# Side-chain requirements at a nanobody interface with a bacterial DUF2185 protein

A tryptophan on a β-strand is the most distinctive residue of the site examined here, on a bacterial DUF2185 domain-containing protein. Around it lie isoleucines, an alanine and loops bearing polar and acidic side chains. The binder is a 115-residue nanobody. All structures are models, and every verdict on binding is a prediction computed from them, with nothing measured.

Target sequence: MKYPFSEQQNTACIVCRHFMEGKRPALFVSHDDDGWWQFLCGDDNFEEDARIISIFEAFTLDETIGKLADLPCGCCAERETKDSEWSAFRAEE

Starting nanobody: QVQLVESGGGLVQAGGSLRLSCAASGFEHPPDALAWYRQAPGKEREWVAAIQLADGKTKYADSVKGRFTISRDNAKNTVYLQMNSLKPEDTAVYYCYVADGQYYWGQGTQVTVSA

This is the structural model for those sequences.
């Protein structure tokens, strides 16, 4: 799958260490109002677990996040497993 | 070789301010972003703030929003953390961090906030 995000590949994003280390898939994604992306495993995601990597690095770890490339700012998506469909929704106010 | 060097730590009374610096060198290309982390005794290292070096967009942990400001000087490859309204809970070793194909950490600079 080609890199589908509109941001440059070296654009930074936030991930949890569990996803970055390859231990858990991305199961919760946020495209924040400020344009930042977050790709999280959705479990045990405390502030100390946050890490900064490029969106390209995140995409290389799990290409299925690329299906969310058109998720608007202010929206989130979640799924139960890596093989489940993403369910998108607007972030809480 | 890649180096991240923090400076600006010290002892300060609650309500005071400090400005941390992180100088980055040795990268073959400019890194994507720089983040500040901190580690208090007996706790895991936690993320504090990040800045995208290309466009200057910033992100903060909830515990520091409104008190800390991250900024950059791309000409010097240096990122700053202005820490205002410091609390004893901010006492920690502060580390700068870069992800750029590998993960790079600085040596850390101690910040101590007395009551």
């Amino acid at each position: 799958m080609k890199y589908p995000f509109s941001e440059q590949q070296n654009t930074a994003c936030i991930v949890c260490r569990h996803f970055m280390e390859g231990k858990r898939p991305a199961l919760f994604v946020s495209h924040d109002d400020d344009g930042w992306w977050q790709f999280l495993c959705g479990d045990d995601n405390f502030e100390e677990d946050a890490r900064i990597i490029s969106i390209f690095e995140a995409f290389t770890l799990d290409e299925t996040i690329g299906k969310l490339a058109d998720l608007p700012c202010g929206c989130c998506a979640e799924r139960e497993t890596k093989d489940s469909e993403w369910s998108a929704f607007r972030a809480e106010e | 070789q890649v180096q991240l060097v923090e400076s600006g730590g010290g002892l300060v009374q609650a309500g005071g301010s400090l400005r941390l610096s992180c100088a980055a060198s040795g990268f073959e290309h400019p890194p994507d972003a720089l983040a500040w982390y901190r580690q208090a005794p007996g706790k895991e290292r936690e993320w504090v703030a990040a800045i995208q070096l290309a466009d200057g967009k910033t992100k903060y942990a909830d515990s520091v929003k409104g008190r800390f400001t991250i900024s950059r000087d791309n000409a010097k490859n240096t990122v700053y953390l202005q820490m205002n309204s410091l609390k004893p809970e901010d006492t920690a070793v502060y580390y700068c961090y870069v992800a750029d194909g590998q993960y790079y950490w600085g040596q850390g600079t101690q910040v101590t906030v007395s009551a």

Numbering is sequential along each chain and follows no antibody scheme. Replacements are always in the binder, and each candidate is built on and compared with the template, the best design up to that point.

In the starting model, the binder's CDR2 lies against target W36, A12 and I14 and reaches the acidic pair of target D32 and D34. Framework residues Y37 and W47 meet the target strand that begins at A50.

## CDR2 and the neighbouring CDR1 position

For the K57A candidate, predicted affinity stays about level with the template. The CDR2 lysine only grazes target D34, G35 and W36, and alanine remains in similarly light contact with D34 and W36. The long, charged side chain appears to contribute little, and the starting design remains the template.

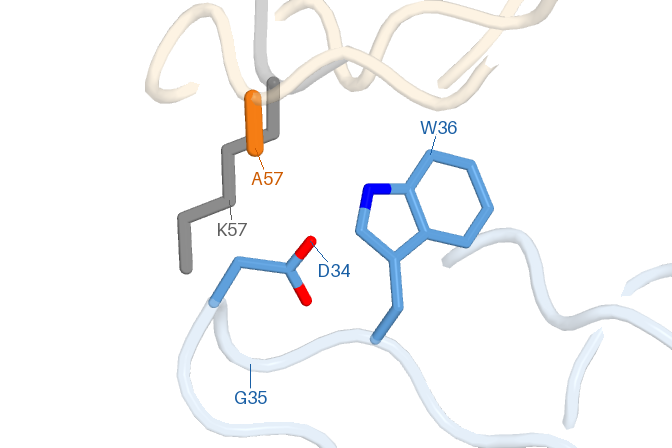
K57A beside target D34, G35 and W36, with the old side chain in gray, the new one in orange and target residues in blue. Each close-up shows one of several predicted models, with close polar atoms joined by dashes; the text goes by what most predictions agree on, which may be fewer bonds.

What A35V does, in essence, is leave predicted binding as it was. The CDR1 alanine scarcely reaches target I52, whereas valine packs against it. This hydrophobic contact fits but brings no evident benefit, and it is not adopted.

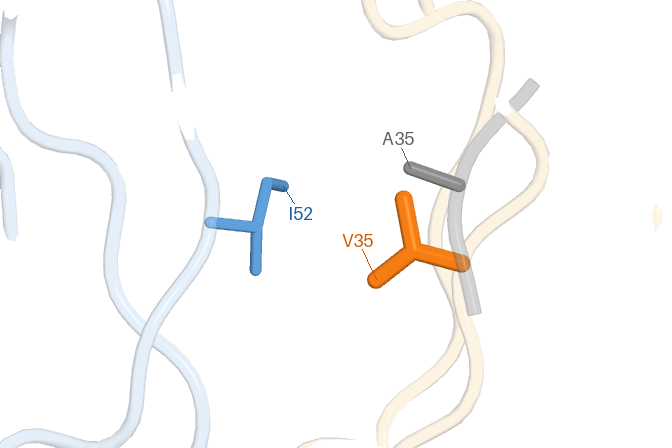
A35V beside target I52.

If K59W is made, the binder is expected to bind the target less well. K59, in CDR2, rests against target I14 and W36 while its charged tip forms salt bridges with target D32 and D34. Tryptophan offers hydrophobic surface without the charge, and the candidate has no reliable pose. Lost charge and added bulk may both be responsible.

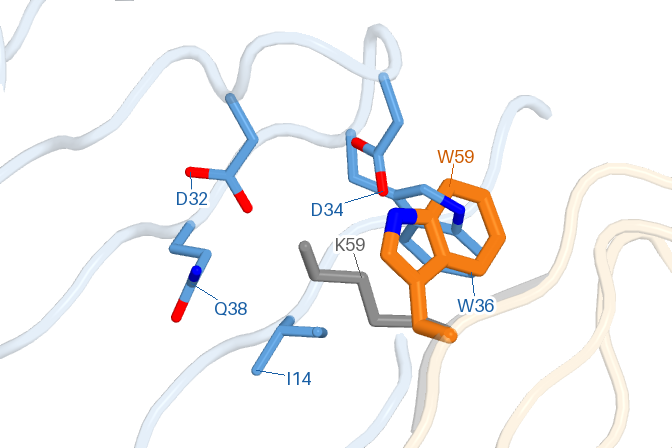
K59W, laid onto the template's pose, with target I14, D32, D34, W36 and Q38.

Following Q52H+T58F, the target is predicted to be bound more weakly than by the template. Binder Q52 packs against target A12 and W36 and hydrogen-bonds to the A12 backbone, while the backbone of T58 bonds to target W36. With rings at both positions, the complex cannot be modelled confidently, and the effect of either replacement cannot be separated.

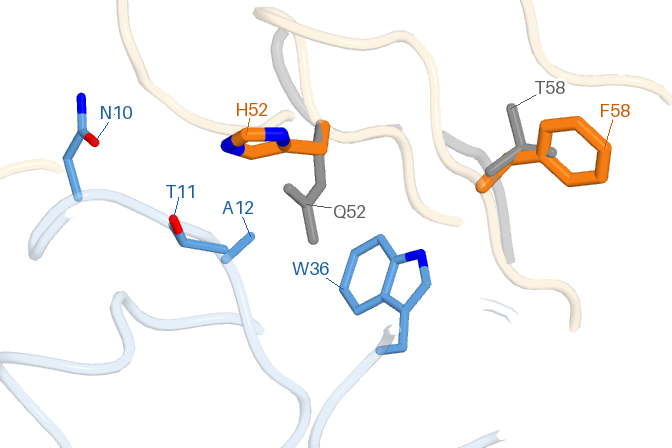
Q52H+T58F with target N10, T11, A12 and W36.

Predicted binding under K57N+T58A is improved. Asparagine hydrogen-bonds to the backbone of target D34, which lysine only brushed. A58 gives up the backbone bond to target W36 and keeps slight contact with that residue and D34. Elsewhere, binder W47 and A61 gain packing against target I52 and E47, respectively, and binder Y103 leaves target I53. A short amide suits an exposed loop backbone, but the gain belongs to the pair, which enters the template.

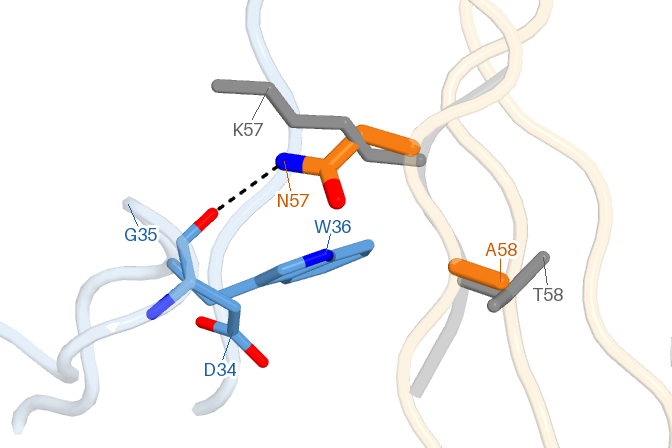
K57N+T58A with target D34, G35 and W36.

N57W leaves the nanobody a weaker binder in the prediction. Tryptophan packs against target D34 but loses the hydrogen bond to its backbone. At this acidic loop, a small polar contact seems more useful than a broad aromatic face, and N57 stays.

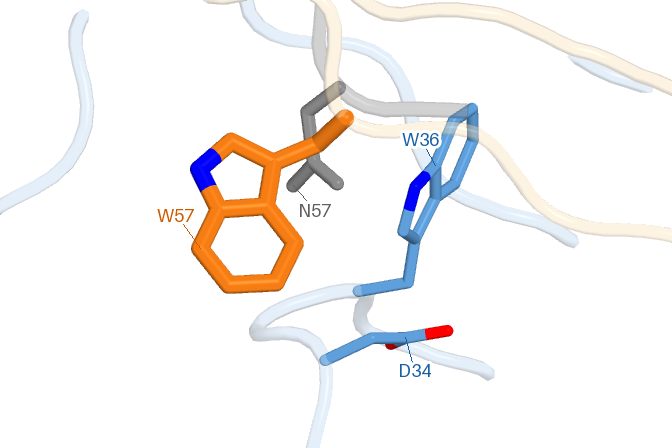
N57W beside target D34 and W36.

## Positions facing the target's strands

For the A35L candidate, predicted affinity falls sharply. Alanine's slight contact with target I52 gives way to a complex with no dependable pose. Since valine was tolerated on the earlier template, the space here probably accepts a small branched side chain but not the longer reach of leucine.

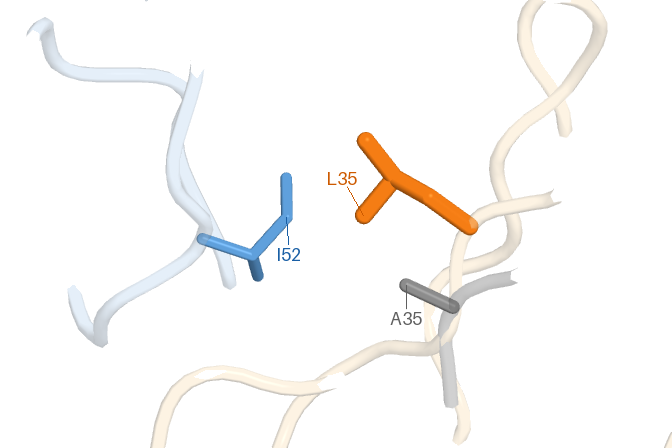
A35L beside target I52.

The effect of Y103V is to strengthen predicted binding. In the current template this CDR3 tyrosine packs against target M20, which valine only skims. Binder W47 and A61 also lose their packing against target I52 and E47, while binder E46 is no longer close to the like-charged target E47. Reduced repulsion may help, although the contacts do not clearly explain the gain. V103 joins the template.

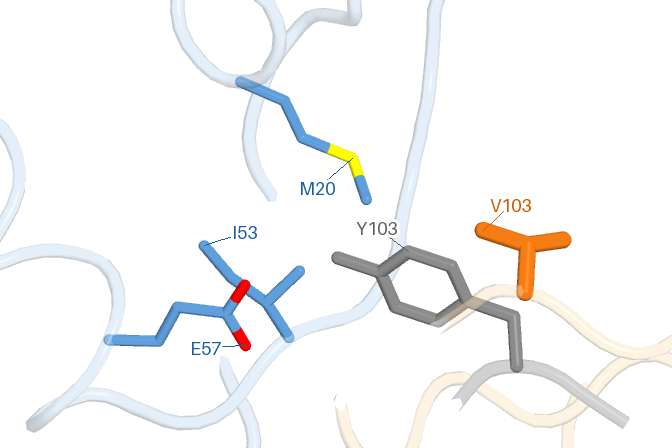
Y103V with target M20, I53 and E57.

If K59E+Y97R is made, the binder is expected to bind far worse. Glutamate puts a negative charge where lysine paired with target D32 and D34. Arginine displaces a CDR3 tyrosine that packs against target R51 and I52 and hydrogen-bonds to the I52 backbone. No credible pose emerges. Both replacements could bring like charges together, so neither can be singled out.

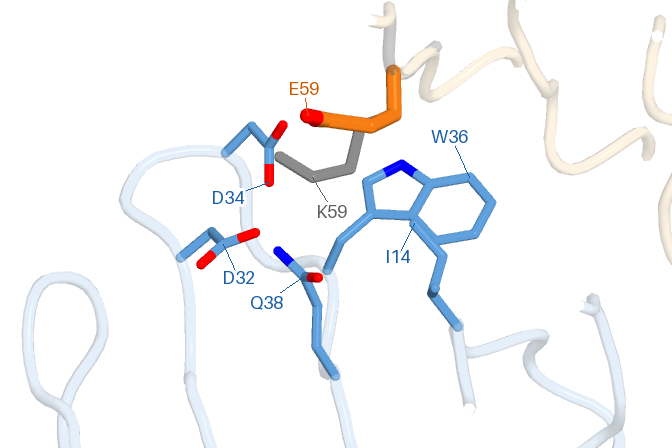
K59E, laid onto the template's pose, with target I14, D32, D34, W36 and Q38.

## The region around target N10 and A12

Following D32G+Q52K, modelled binding is poorer than with the template. Binder D32, in CDR1, packs against target N10 and hydrogen-bonds to it, whereas glycine hardly makes contact. K52 retains the packing against target W36 but lacks glutamine's packing and hydrogen bond with target A12. Two polar attachments to this stretch thus disappear together, which plausibly accounts for the decline.

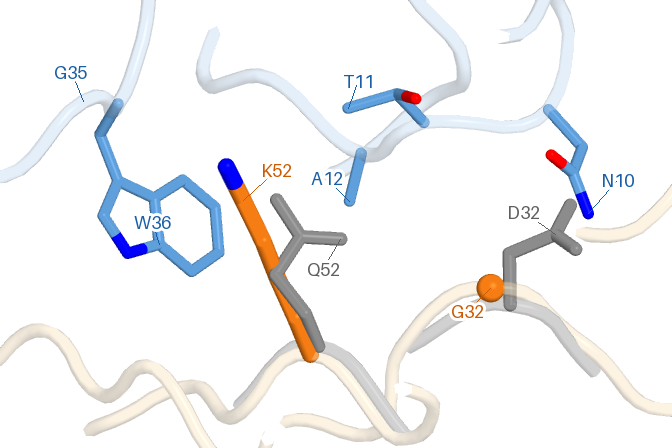
D32G+Q52K with target N10, T11, A12, G35 and W36.

Predicted binding under Q52T+Y97T is severely impaired. T52 merely grazes target T11, A12 and W36, and T97 holds no lasting contact with the target. Binder Y37 picks up packing against target R51 and a bond to the I52 backbone, and binder A35 packs against I52, without making up the loss. Threonine looks too short at both positions, though their shares are unknown.

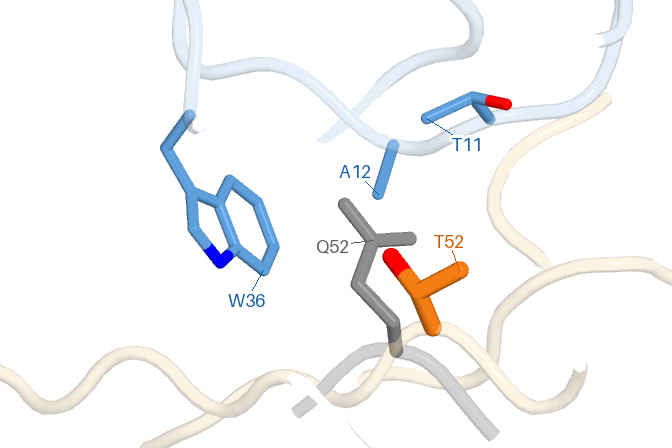
Q52T with target T11, A12 and W36.

Q52K alone makes the nanobody a stronger predicted binder. Lysine preserves glutamine's packing against target A12 and W36 and its bond to the A12 backbone. Binder D32 moves from target N10 to pack against T11 and form a further bond to the A12 backbone, and binder Y37 trades its bond to target A50 for packing against R51. The benefit may come from these adjustments around a long hydrogen-bond donor. Because D32G+Q52K was built on the same template, its decline can now be traced to removing the aspartate, at least alongside K52. Q52K is carried forward.

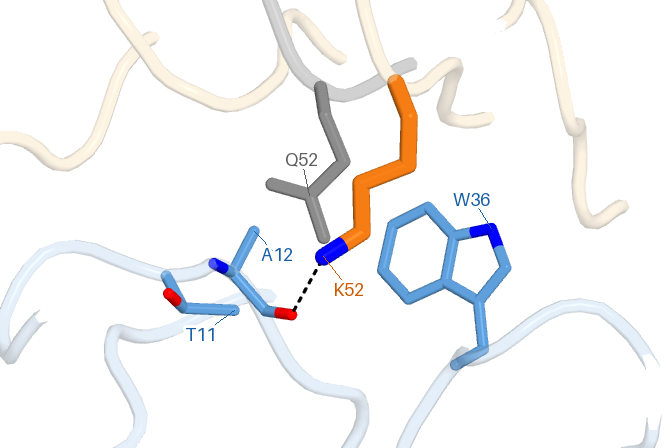
Q52K with target T11, A12 and W36.

## Positions around target W36 and along the rim

For the I51L candidate, predicted affinity drops steeply. Both side chains make only marginal contact with target W36, and the sole addition is a backbone bond from binder S63 to target E47. These contacts do not explain the result. The β-branched isoleucine may help to hold CDR2 in shape, and it is retained.

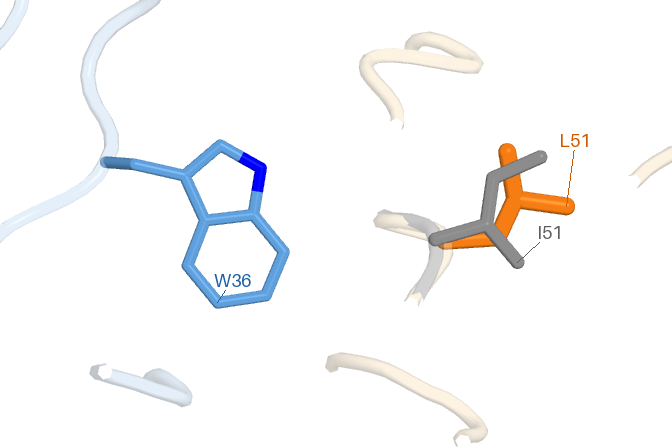
I51L beside target W36.

What Y97L does is greatly reduce predicted binding. Tyrosine both packs against target I52 and hydrogen-bonds to its backbone, whereas the leucine candidate cannot be placed with confidence. This single replacement shows that position 97 matters in its own right. Together with the arginine and threonine candidates, it suggests a need for both the ring and its hydroxyl.

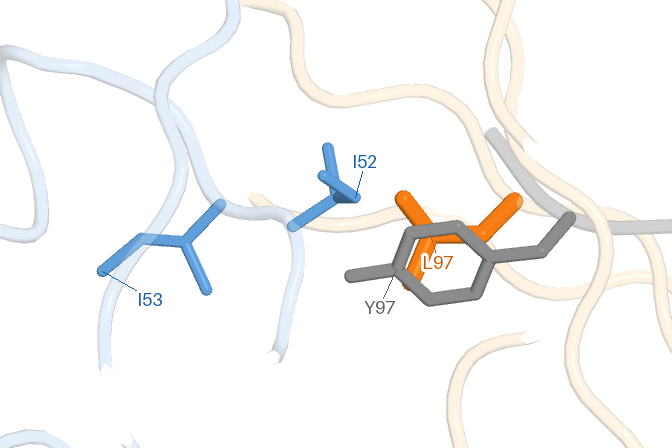
Y97L beside target I52 and I53.

If D32Y is made, the binder is expected to hold the target less well. Tyrosine packs against target N10, A12 and S54 but lacks aspartate's bond to the A12 backbone, and the pose shifts. Binder Y37 and R45 lose their contacts with target R51 and I52, while new ones form at target E47 and A50. As with glycine, a polar attachment is lost, and the added surface apparently fails to compensate.

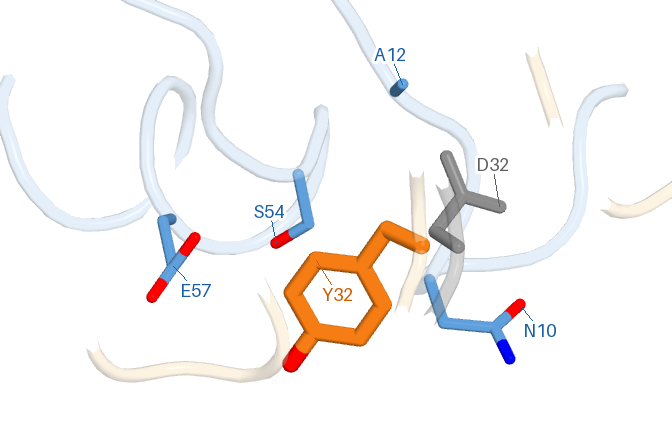
D32Y, with the old binder laid onto the new pose, beside target N10, A12, S54 and E57.

Following K59H, the target is predicted to be bound far more weakly than by the template. Histidine still packs against target I14 and W36, but the salt bridges to target D32 and D34 become hydrogen bonds, and binder K52 loses its packing against target A12. With the same partners engaged, the likeliest deficit is positive charge, which histidine largely lacks at neutral pH.

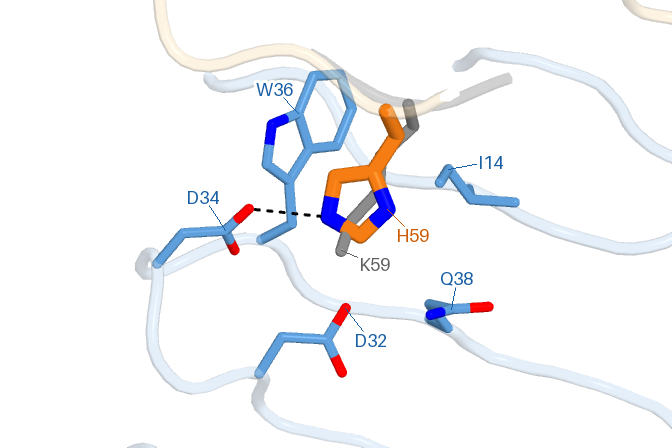
K59H with target I14, D32, D34, W36 and Q38.

Modelled binding under A33E is heavily impaired. The CDR1 alanine sits in light contact with target A12 and W36, and glutamate yields no trustworthy pose. A larger, charged side chain is probably hard to accommodate beside these nonpolar residues.

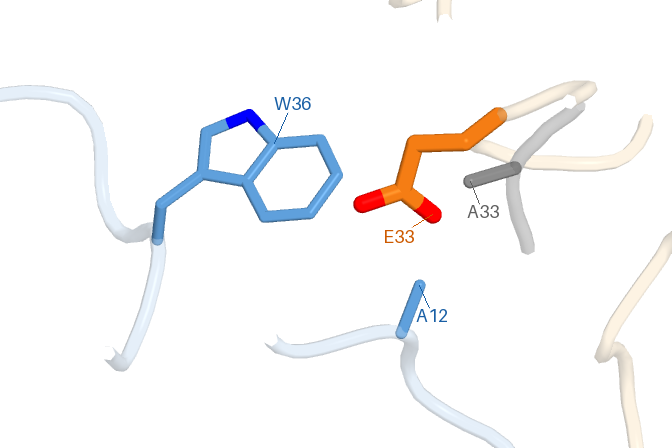
A33E beside target A12 and W36.

K52F+K59M leaves the nanobody a much weaker predicted binder. Phenylalanine cannot supply lysine's bond to the target A12 backbone, and methionine, though similar to lysine in shape, cannot form salt bridges with target D32 and D34. The pose is again uncertain. The two effects are inseparable, but the result agrees with the earlier losses of charge at position 59.

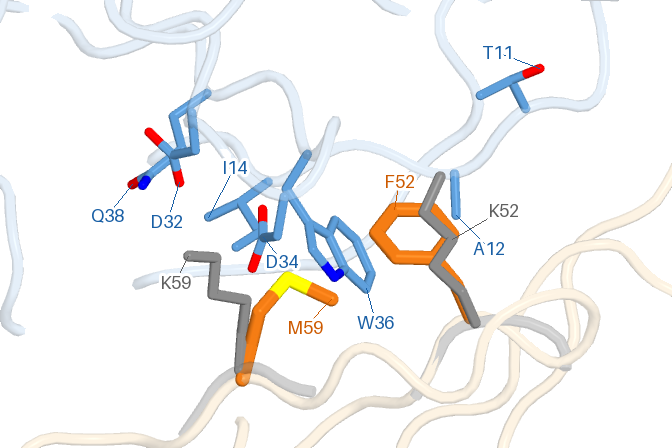
K52F+K59M, laid onto the template's pose, with target T11, A12, I14, D32, D34, W36 and Q38.

## The interface as a whole

The best design overall is Q52K+K57N+T58A+Y103V. It is predicted to bind far better than the starting nanobody, and its interface is modelled with confidence.

Final nanobody: QVQLVESGGGLVQAGGSLRLSCAASGFEHPPDALAWYRQAPGKEREWVAAIKLADGNAKYADSVKGRFTISRDNAKNTVYLQMNSLKPEDTAVYYCYVADGQVYWGQGTQVTVSA

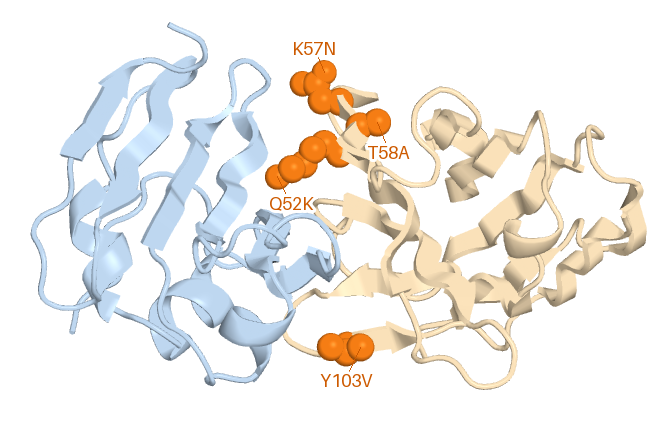
The final complex, with the target in pale blue, the binder in pale orange and the side chains that differ from the start as orange spheres.

The predictions favor a binder that surrounds target W36 with side chains combining nonpolar contact and a polar tip. Lysine at 59 covers target I14 and W36 while pairing with target D32 and D34, and lysine at 52 covers W36 while bonding to the A12 backbone. Tyrosine at 97 plays a similar double role at target I52. Short polar residues suit the target's exposed backbone, with binder D32 at A12 and binder N57, introduced alongside A58, at D34. Valine is preferred to tyrosine at 103. Binder Y37, R45, W47 and A50 support the interface along target A50 to I52, and binder E44 and D100 engage target R17 and N10, although none of these binder positions was varied.

The models also favor keeping isoleucine at 51, alanine at 33 and alanine or valine at 35. They argue against removing or reversing the charge at 59, crowding 33 or 35, stripping the side chain from 32, and exchanging the hydrogen bonds at 32, 57 or 97 for packing alone.